# Side-chain swaps in a nanobody against a plastocyanin-like domain

The target is a plastocyanin-like domain-containing protein from Pseudomonadota.

Target sequence: MTEKGQHQPIIVRSGERVVLSLHNMSMMAHPMHLHGHVFQVVGLNGRRVAGALRDTVHVSPMSMVDVALDAGEAARWMLHCHHMPHLATGMITEFAVTASA

Starting nanobody (the binder), numbered sequentially along the chain: QVQLVESGGGLVQAGGSLRLSCAASGFTSDDYIMGWYRQAPGKQRELVAAIDSGGNAMYGDSVKGRFTISRGNAKNTVYLQMNSLSVEDTAVYYCARYPPIGVYPEGYDPPGYWGQGTQVTVSS

All structures here are predicted, and every binding outcome is inferred from them rather than measured.

## Val103 to Glu

Swapping the binder's Val103 to Glu is predicted to be strongly deleterious. This CDR3 valine rests against target Ile10, Leu20, Leu22, Leu79 and Thr93, whereas the variant cannot be placed reliably on the target. Burying a carboxylate in so hydrophobic a patch is probably too costly. The starting design remains the running best.

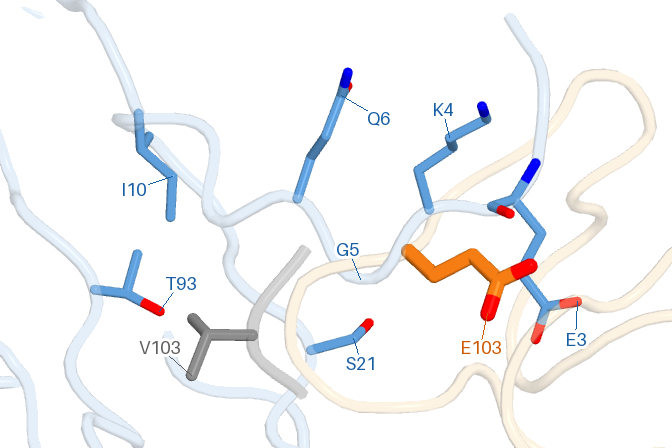
Val103 to Glu, overlaid on the earlier pose, with the old side chain gray, the new one orange and target residues, including Ile10, Ser21 and Thr93, blue. Only one of the repeated predictions is pictured each time, with dashes for its possible hydrogen bonds; the text follows the consensus of the predictions, so the two can differ.

## Asp31 to Asn and Gly102 to Ile

Together, Asp31 to Asn and Gly102 to Ile are predicted to strengthen binding. In CDR3, Ile102 keeps glycine's backbone hydrogen bond to target His23 and adds packing against target Met25. In CDR1, Asn31 grazes target Thr89 and Met91, where aspartate has no stable partner. Binder Val2 also engages the target's N-terminus, while contacts from binder Leu47, Ala50 and Asp52 drop away.

A β-branched residue may suit the strand-like pairing at position 102, but neither swap is tested alone. Both enter the running best.

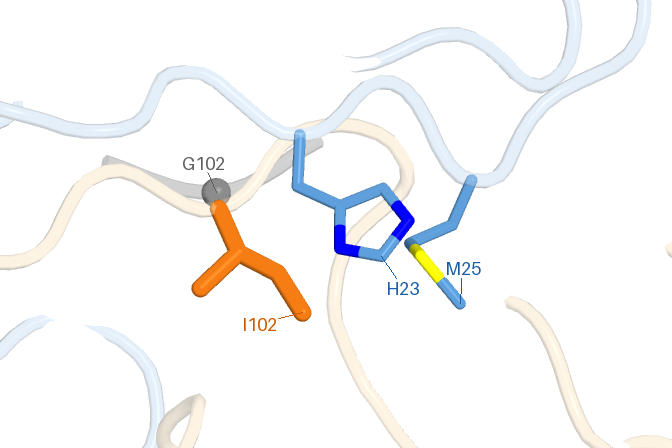
Gly102 to Ile, with target His23 and Met25.

## Met58 to Ile and Val103 to Leu

Combining Met58 to Ile with Val103 to Leu is predicted to be neutral. In CDR2, Ile58 meets target Met27 and Met62 just as methionine does. Leu103 stays against the target's leucines but loses Ile10. Elsewhere, gains such as a hydrogen bond from binder Tyr104 to target His23 accompany the loss of one from binder Tyr113 to target Thr2. Both swaps preserve hydrophobic character, which may explain the tolerance. Neither is kept.

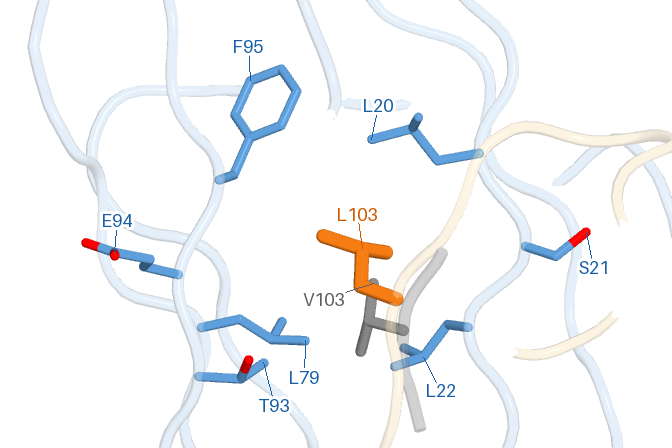
Val103 to Leu, with target residues including Leu20, Leu22 and Leu79.

## Val103 to Leu

On its own, Val103 to Leu is predicted to leave binding about the same. Leucine here covers the same target residues as valine, Ile10, Leu20, Leu22 and Leu79, and binder Tyr104 again gains a hydrogen bond to target His23. The patch seems to accept a slightly larger aliphatic group without rewarding it, and Val103 stays.

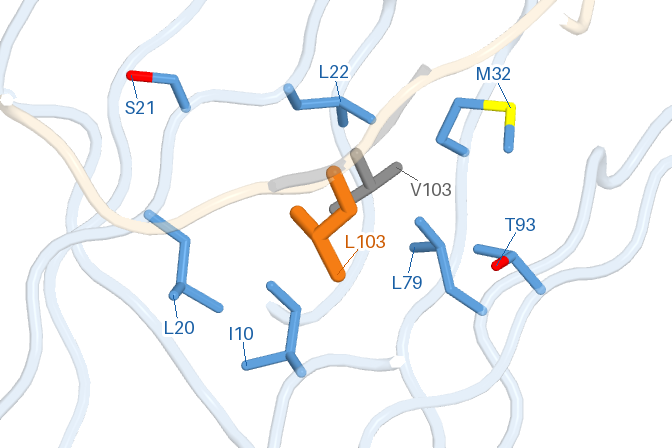
Val103 to Leu amid target Ile10, Leu20, Leu22 and Leu79.

## Tyr98 to Gln

The CDR3 swap Tyr98 to Gln is predicted to be beneficial. Both side chains lie against Met25, in a target loop, so the contact changes arise elsewhere. Binder Asn56, Met58 and Ile102 gain packing against target Met27, Met25 and His23, respectively, while binder Val2 releases the target's N-terminus. The slimmer glutamine may let the binder settle more closely around this loop. Gln98 is carried forward.

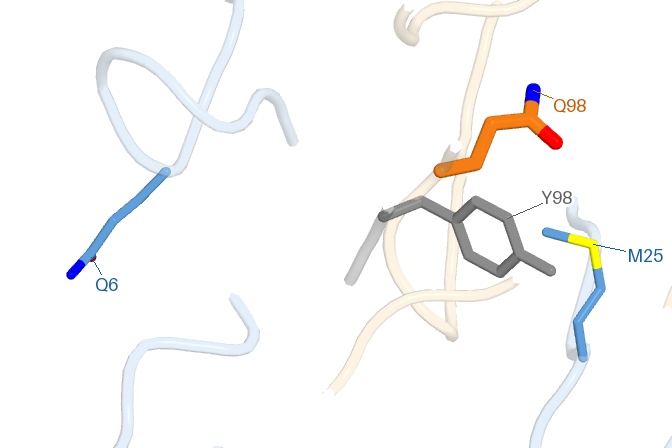
Tyr98 to Gln, with target Gln6 and Met25.

## Ile33 to Arg

Changing Ile33 to Arg in CDR1 is predicted to strengthen binding. Isoleucine offers target Met25 only nonpolar contact, whereas arginine both lies against it and hydrogen-bonds to its backbone. The pose shifts, bringing binder framework residues Tyr37 and Leu47 onto Met25, and Leu47 onto target Met62. In exchange, binder Met58 and Ile102 leave Met25, and Asn56 loses its packing against target Met27.

Arginine's long aliphatic stem and hydrogen-donating tip plausibly suit a loop that presents both a methionine and an accessible backbone. This variant becomes the running best.

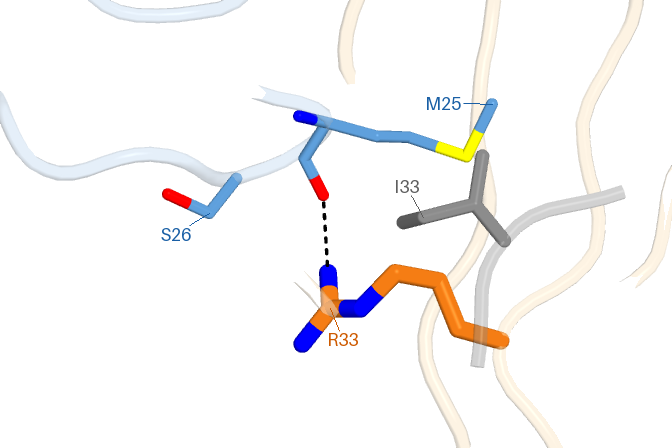
Ile33 to Arg, with target Met25 and Ser26.

## Gly35 to Leu

Gly35 to Leu is predicted to weaken binding greatly. The CDR1 glycine only brushes target Met25, and leucine finds no lasting contact. The pose moves, separating binder Tyr37 and Ala50 from Met25, and binder Ile101 from target Met91. Added bulk here probably disturbs the surface that receives Met25. Gly35 is retained.

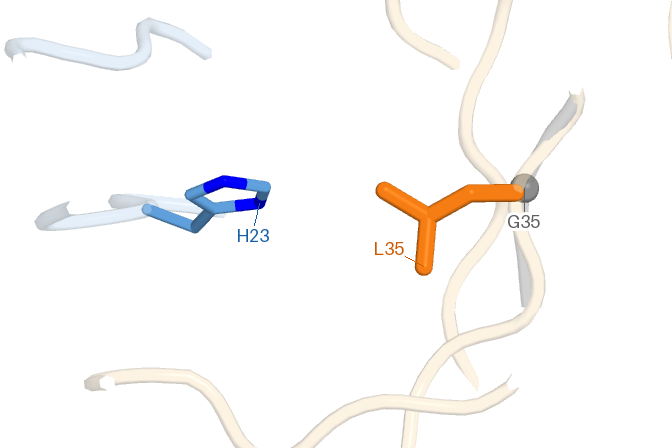
Gly35 to Leu near target His23, with the old binder overlaid on the new pose.

## Val103 to Leu and Tyr108 to Gly

Pairing Val103 to Leu with Tyr108 to Gly is predicted to be deleterious. Leu103 keeps valine's partners, and position 108 in CDR3 has no consistent target contact in either form. Binder Ile101 loses target Met32, while binder Asn56 gains target Met27. Since Leu103 alone is neutral in an earlier background, suspicion falls on Gly108, which may loosen the loop, although it is not tested separately. The running best is unchanged.

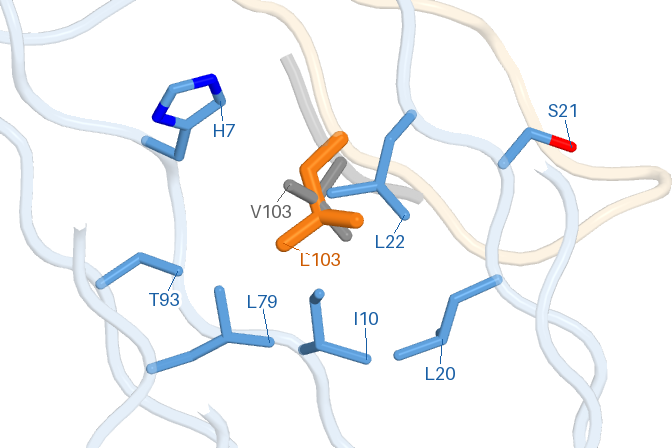
Val103 to Leu, with target residues including His7, Ile10, Leu22 and Leu79.

## Arg33 to Ile and Val103 to Ile

The variant carrying Arg33 to Ile and Val103 to Ile is predicted to weaken binding. Position 33 loses its hydrogen bond to the target Met25 backbone, and the pose shifts. Binder Tyr37 and Leu47 give up packing around Met25 as Asn56 and Met58 gain contacts. Ile103 also loses target Leu20. These changes largely undo those seen with Arg33, suggesting that the reversal matters, though Ile103 may contribute. Neither swap is adopted.

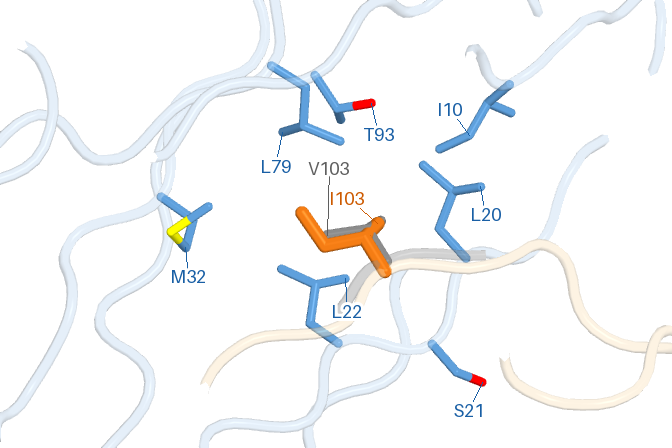
Val103 to Ile, with target Ile10, Leu20, Leu22 and Leu79.

## Gln98 to Tyr and Tyr104 to Asn

Gln98 to Tyr with Tyr104 to Asn is predicted to be strongly deleterious. In the running best, Gln98 touches target Met25, while Tyr104 pairs with the backbone of target Ser21, lies over Ser21 and His23, and hydrogen-bonds to the latter. The variant has no dependable bound arrangement. Asparagine may be too small to cover this strand, and tyrosine may crowd Met25, but their effects cannot be separated. Both are discarded.

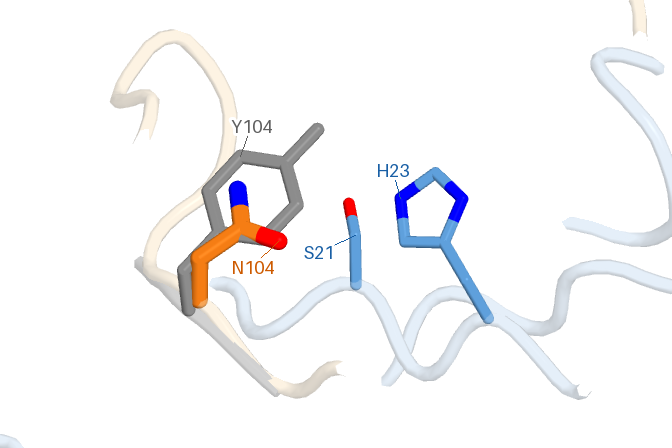
Tyr104 to Asn, with target Ser21 and His23.

## Pro99 to Tyr

Swapping Pro99 to Tyr is predicted to weaken binding sharply. The CDR3 proline skims target Glu3, Gly5 and Met25, whereas tyrosine makes fuller contact with target Gln6 and His7. These contacts do not explain the decline. Proline may instead matter by constraining the loop's shape, and it stays in the running best.

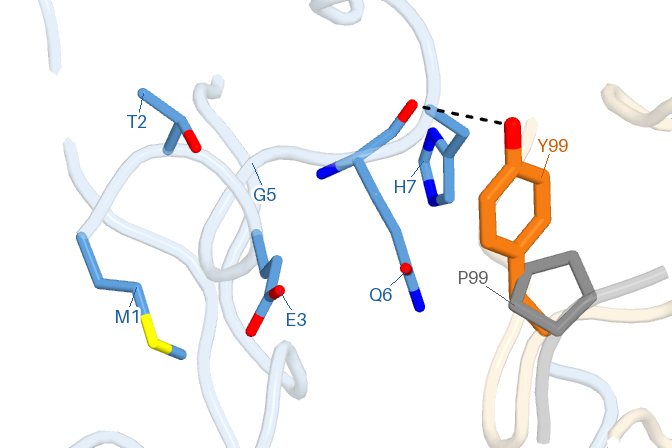
Pro99 to Tyr, with target residues including Glu3, Gly5, Gln6 and His7.

## Ile102 to Lys and Val103 to Ile

Ile102 to Lys and Val103 to Ile are jointly predicted to be highly deleterious. Before the swaps, Ile102 sits against target His7 and His23, and Val103 occupies the hydrophobic patch. Afterwards, no convincing complex emerges. A charged, flexible lysine may fit poorly beside the histidines, though a cost from Ile103 cannot be excluded. The running best stands.

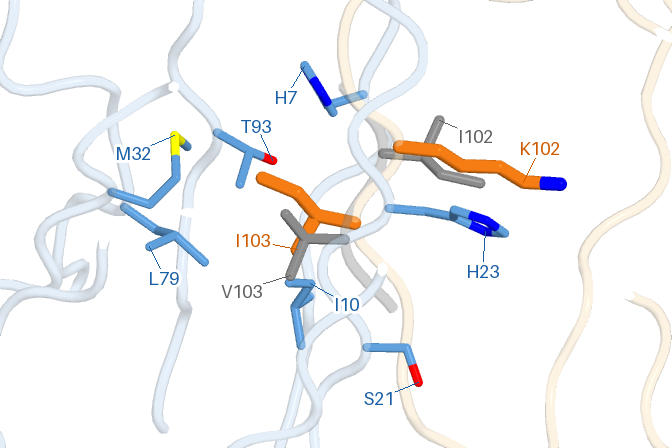
Ile102 to Lys and Val103 to Ile, with target His7, Ile10, His23 and Leu79.

## Ile102 to Pro and Val103 to Phe

Introducing Ile102 to Pro alongside Val103 to Phe is predicted to weaken binding severely. The binder's placement becomes uncertain, so new contacts cannot be assigned. Proline lacks an amide hydrogen and could disrupt the backbone pairing of position 102 with target His23. Phenylalanine may also be too large for the patch that accepts valine and leucine. Either could suffice, and neither is kept.

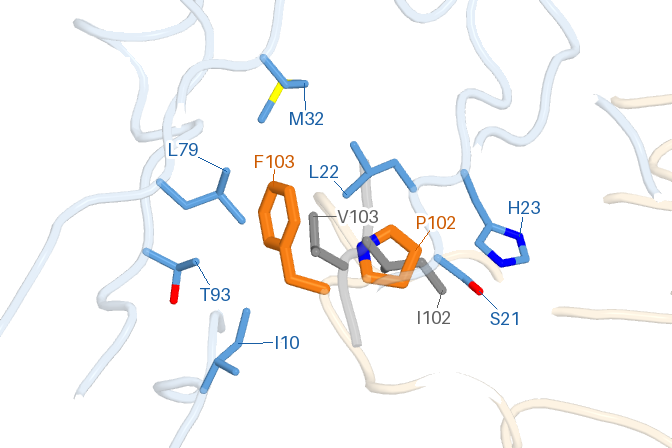
Ile102 to Pro and Val103 to Phe, with target Ile10, Leu22, His23 and Leu79.

## Met34 to Phe

Met34 to Phe is predicted to be neutral. Both residues make only marginal contact with target Met25, and binder Asn56 gains packing against target Met27. This CDR1 side chain probably faces the nanobody's core, where another hydrophobic residue can serve. The running best keeps Met34.

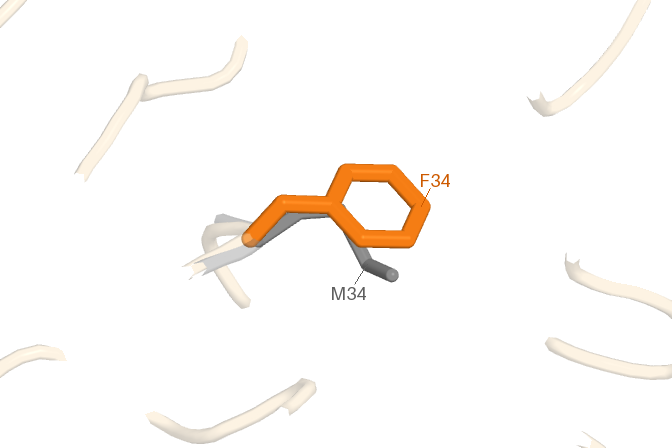
Met34 to Phe, with no target residue near enough to be drawn.

## Gly112 to His

The swap Gly112 to His is predicted to be strongly deleterious. This glycine, late in CDR3, has no persistent target contact, yet the variant yields no reliable pose. Direct contacts offer no explanation. The loop may need glycine's small size or backbone freedom here, and Gly112 remains.

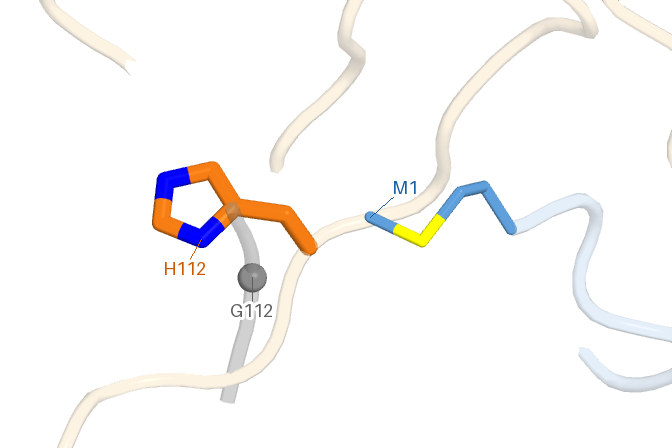
Gly112 to His, with target Met1.

## Tyr59 to Ala

Trimming Tyr59 to Ala is predicted to have little effect on binding. This CDR2 position has only glancing contact with target Met62 before and after, suggesting that the ring contributes little to the interface. The swap is not carried forward.

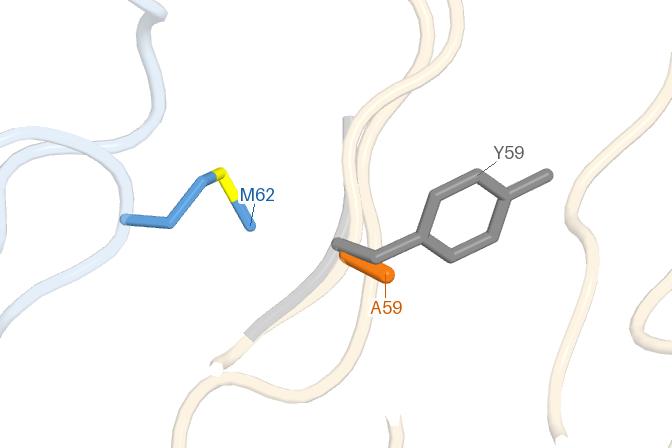
Tyr59 to Ala, with target Met62.

## Asn56 to Gly and Ile102 to His

Asn56 to Gly combined with Ile102 to His is predicted to weaken binding greatly. In CDR2, Gly56 loses asparagine's faint contact with target Met27. His102 preserves the backbone bond and packing with target His23 but loses target His7. A polar ring may substitute poorly for isoleucine, or glycine may loosen CDR2, but the modest contact changes do not fully explain so large an effect. Neither swap is retained.

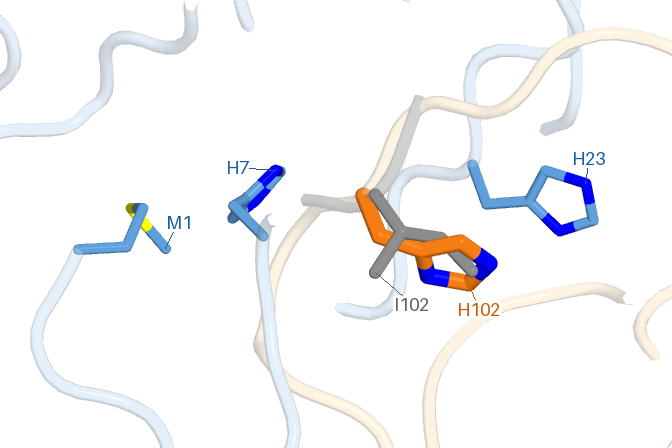
Ile102 to His, with target Met1, His7 and His23.

## Tyr104 to Phe

Changing Tyr104 to Phe is predicted to be neutral. Phenylalanine maintains the backbone bond to target Ser21 and the packing over Ser21 and His23, losing only the hydrogen bond to His23. The hydroxyl therefore appears dispensable when the ring is preserved. Tyr104 stays.

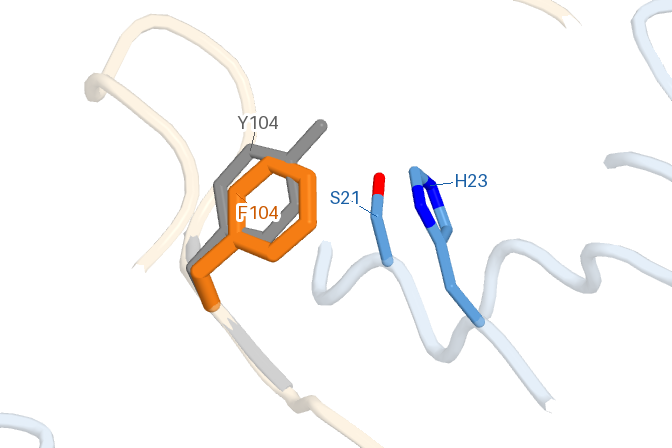
Tyr104 to Phe, with target Ser21 and His23.

## The resulting design

The overall best carries Asp31 to Asn, Ile33 to Arg, Tyr98 to Gln and Gly102 to Ile. Together these swaps are predicted to be strongly beneficial relative to the start, and the interface is modelled with confidence.

Final sequence: QVQLVESGGGLVQAGGSLRLSCAASGFTSDNYRMGWYRQAPGKQRELVAAIDSGGNAMYGDSVKGRFTISRGNAKNTVYLQMNSLSVEDTAVYYCARQPPIIVYPEGYDPPGYWGQGTQVTVSS

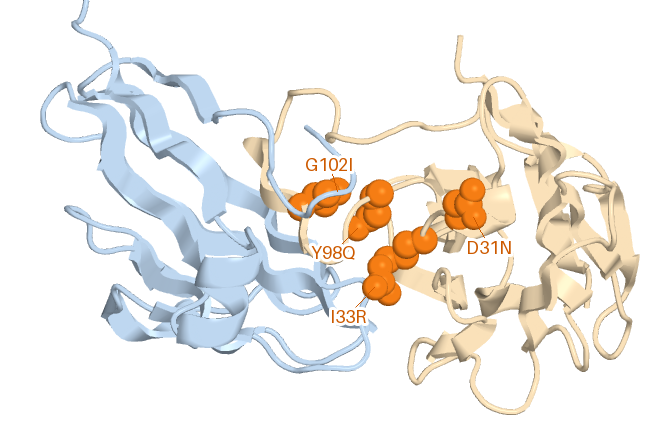
The whole final complex, with the target pale blue, the binder pale orange and side chains that differ from the start as orange spheres.

## What the target wants from a binder

The predictions favor a CDR3 that runs along the target's strand and into the following loop, with binder Glu106, Tyr104, Ile102 and Pro100 making backbone hydrogen bonds to target Val19, Ser21, His23 and Met25, respectively. Hydrophobic side chains support this pairing. Binder Ile101 reaches target His30, Met32 and Met91, while valine or leucine at 103 covers target Ile10, Leu20, Leu22 and Leu79. The favored designs have isoleucine at 102 and an aromatic ring at 104.

Around target Met25, the predictions prefer binder Arg33, which can both pack and bond to the backbone, and glutamine over tyrosine at 98. Binder Tyr37, Leu47, Ala50 and Met58 complete a largely nonpolar surface for target Met25, Met27 and Met62.

The predictions disfavor a negative charge at binder position 103, bulk at Gly35 or Gly112, and tyrosine in place of Pro99. Lysine, proline or histidine at 102, isoleucine or phenylalanine at 103, asparagine at 104 and glycine at 56 or 108 are also suspect, though only from paired swaps. Glycines and prolines near the interface merit caution even where they hardly contact the target.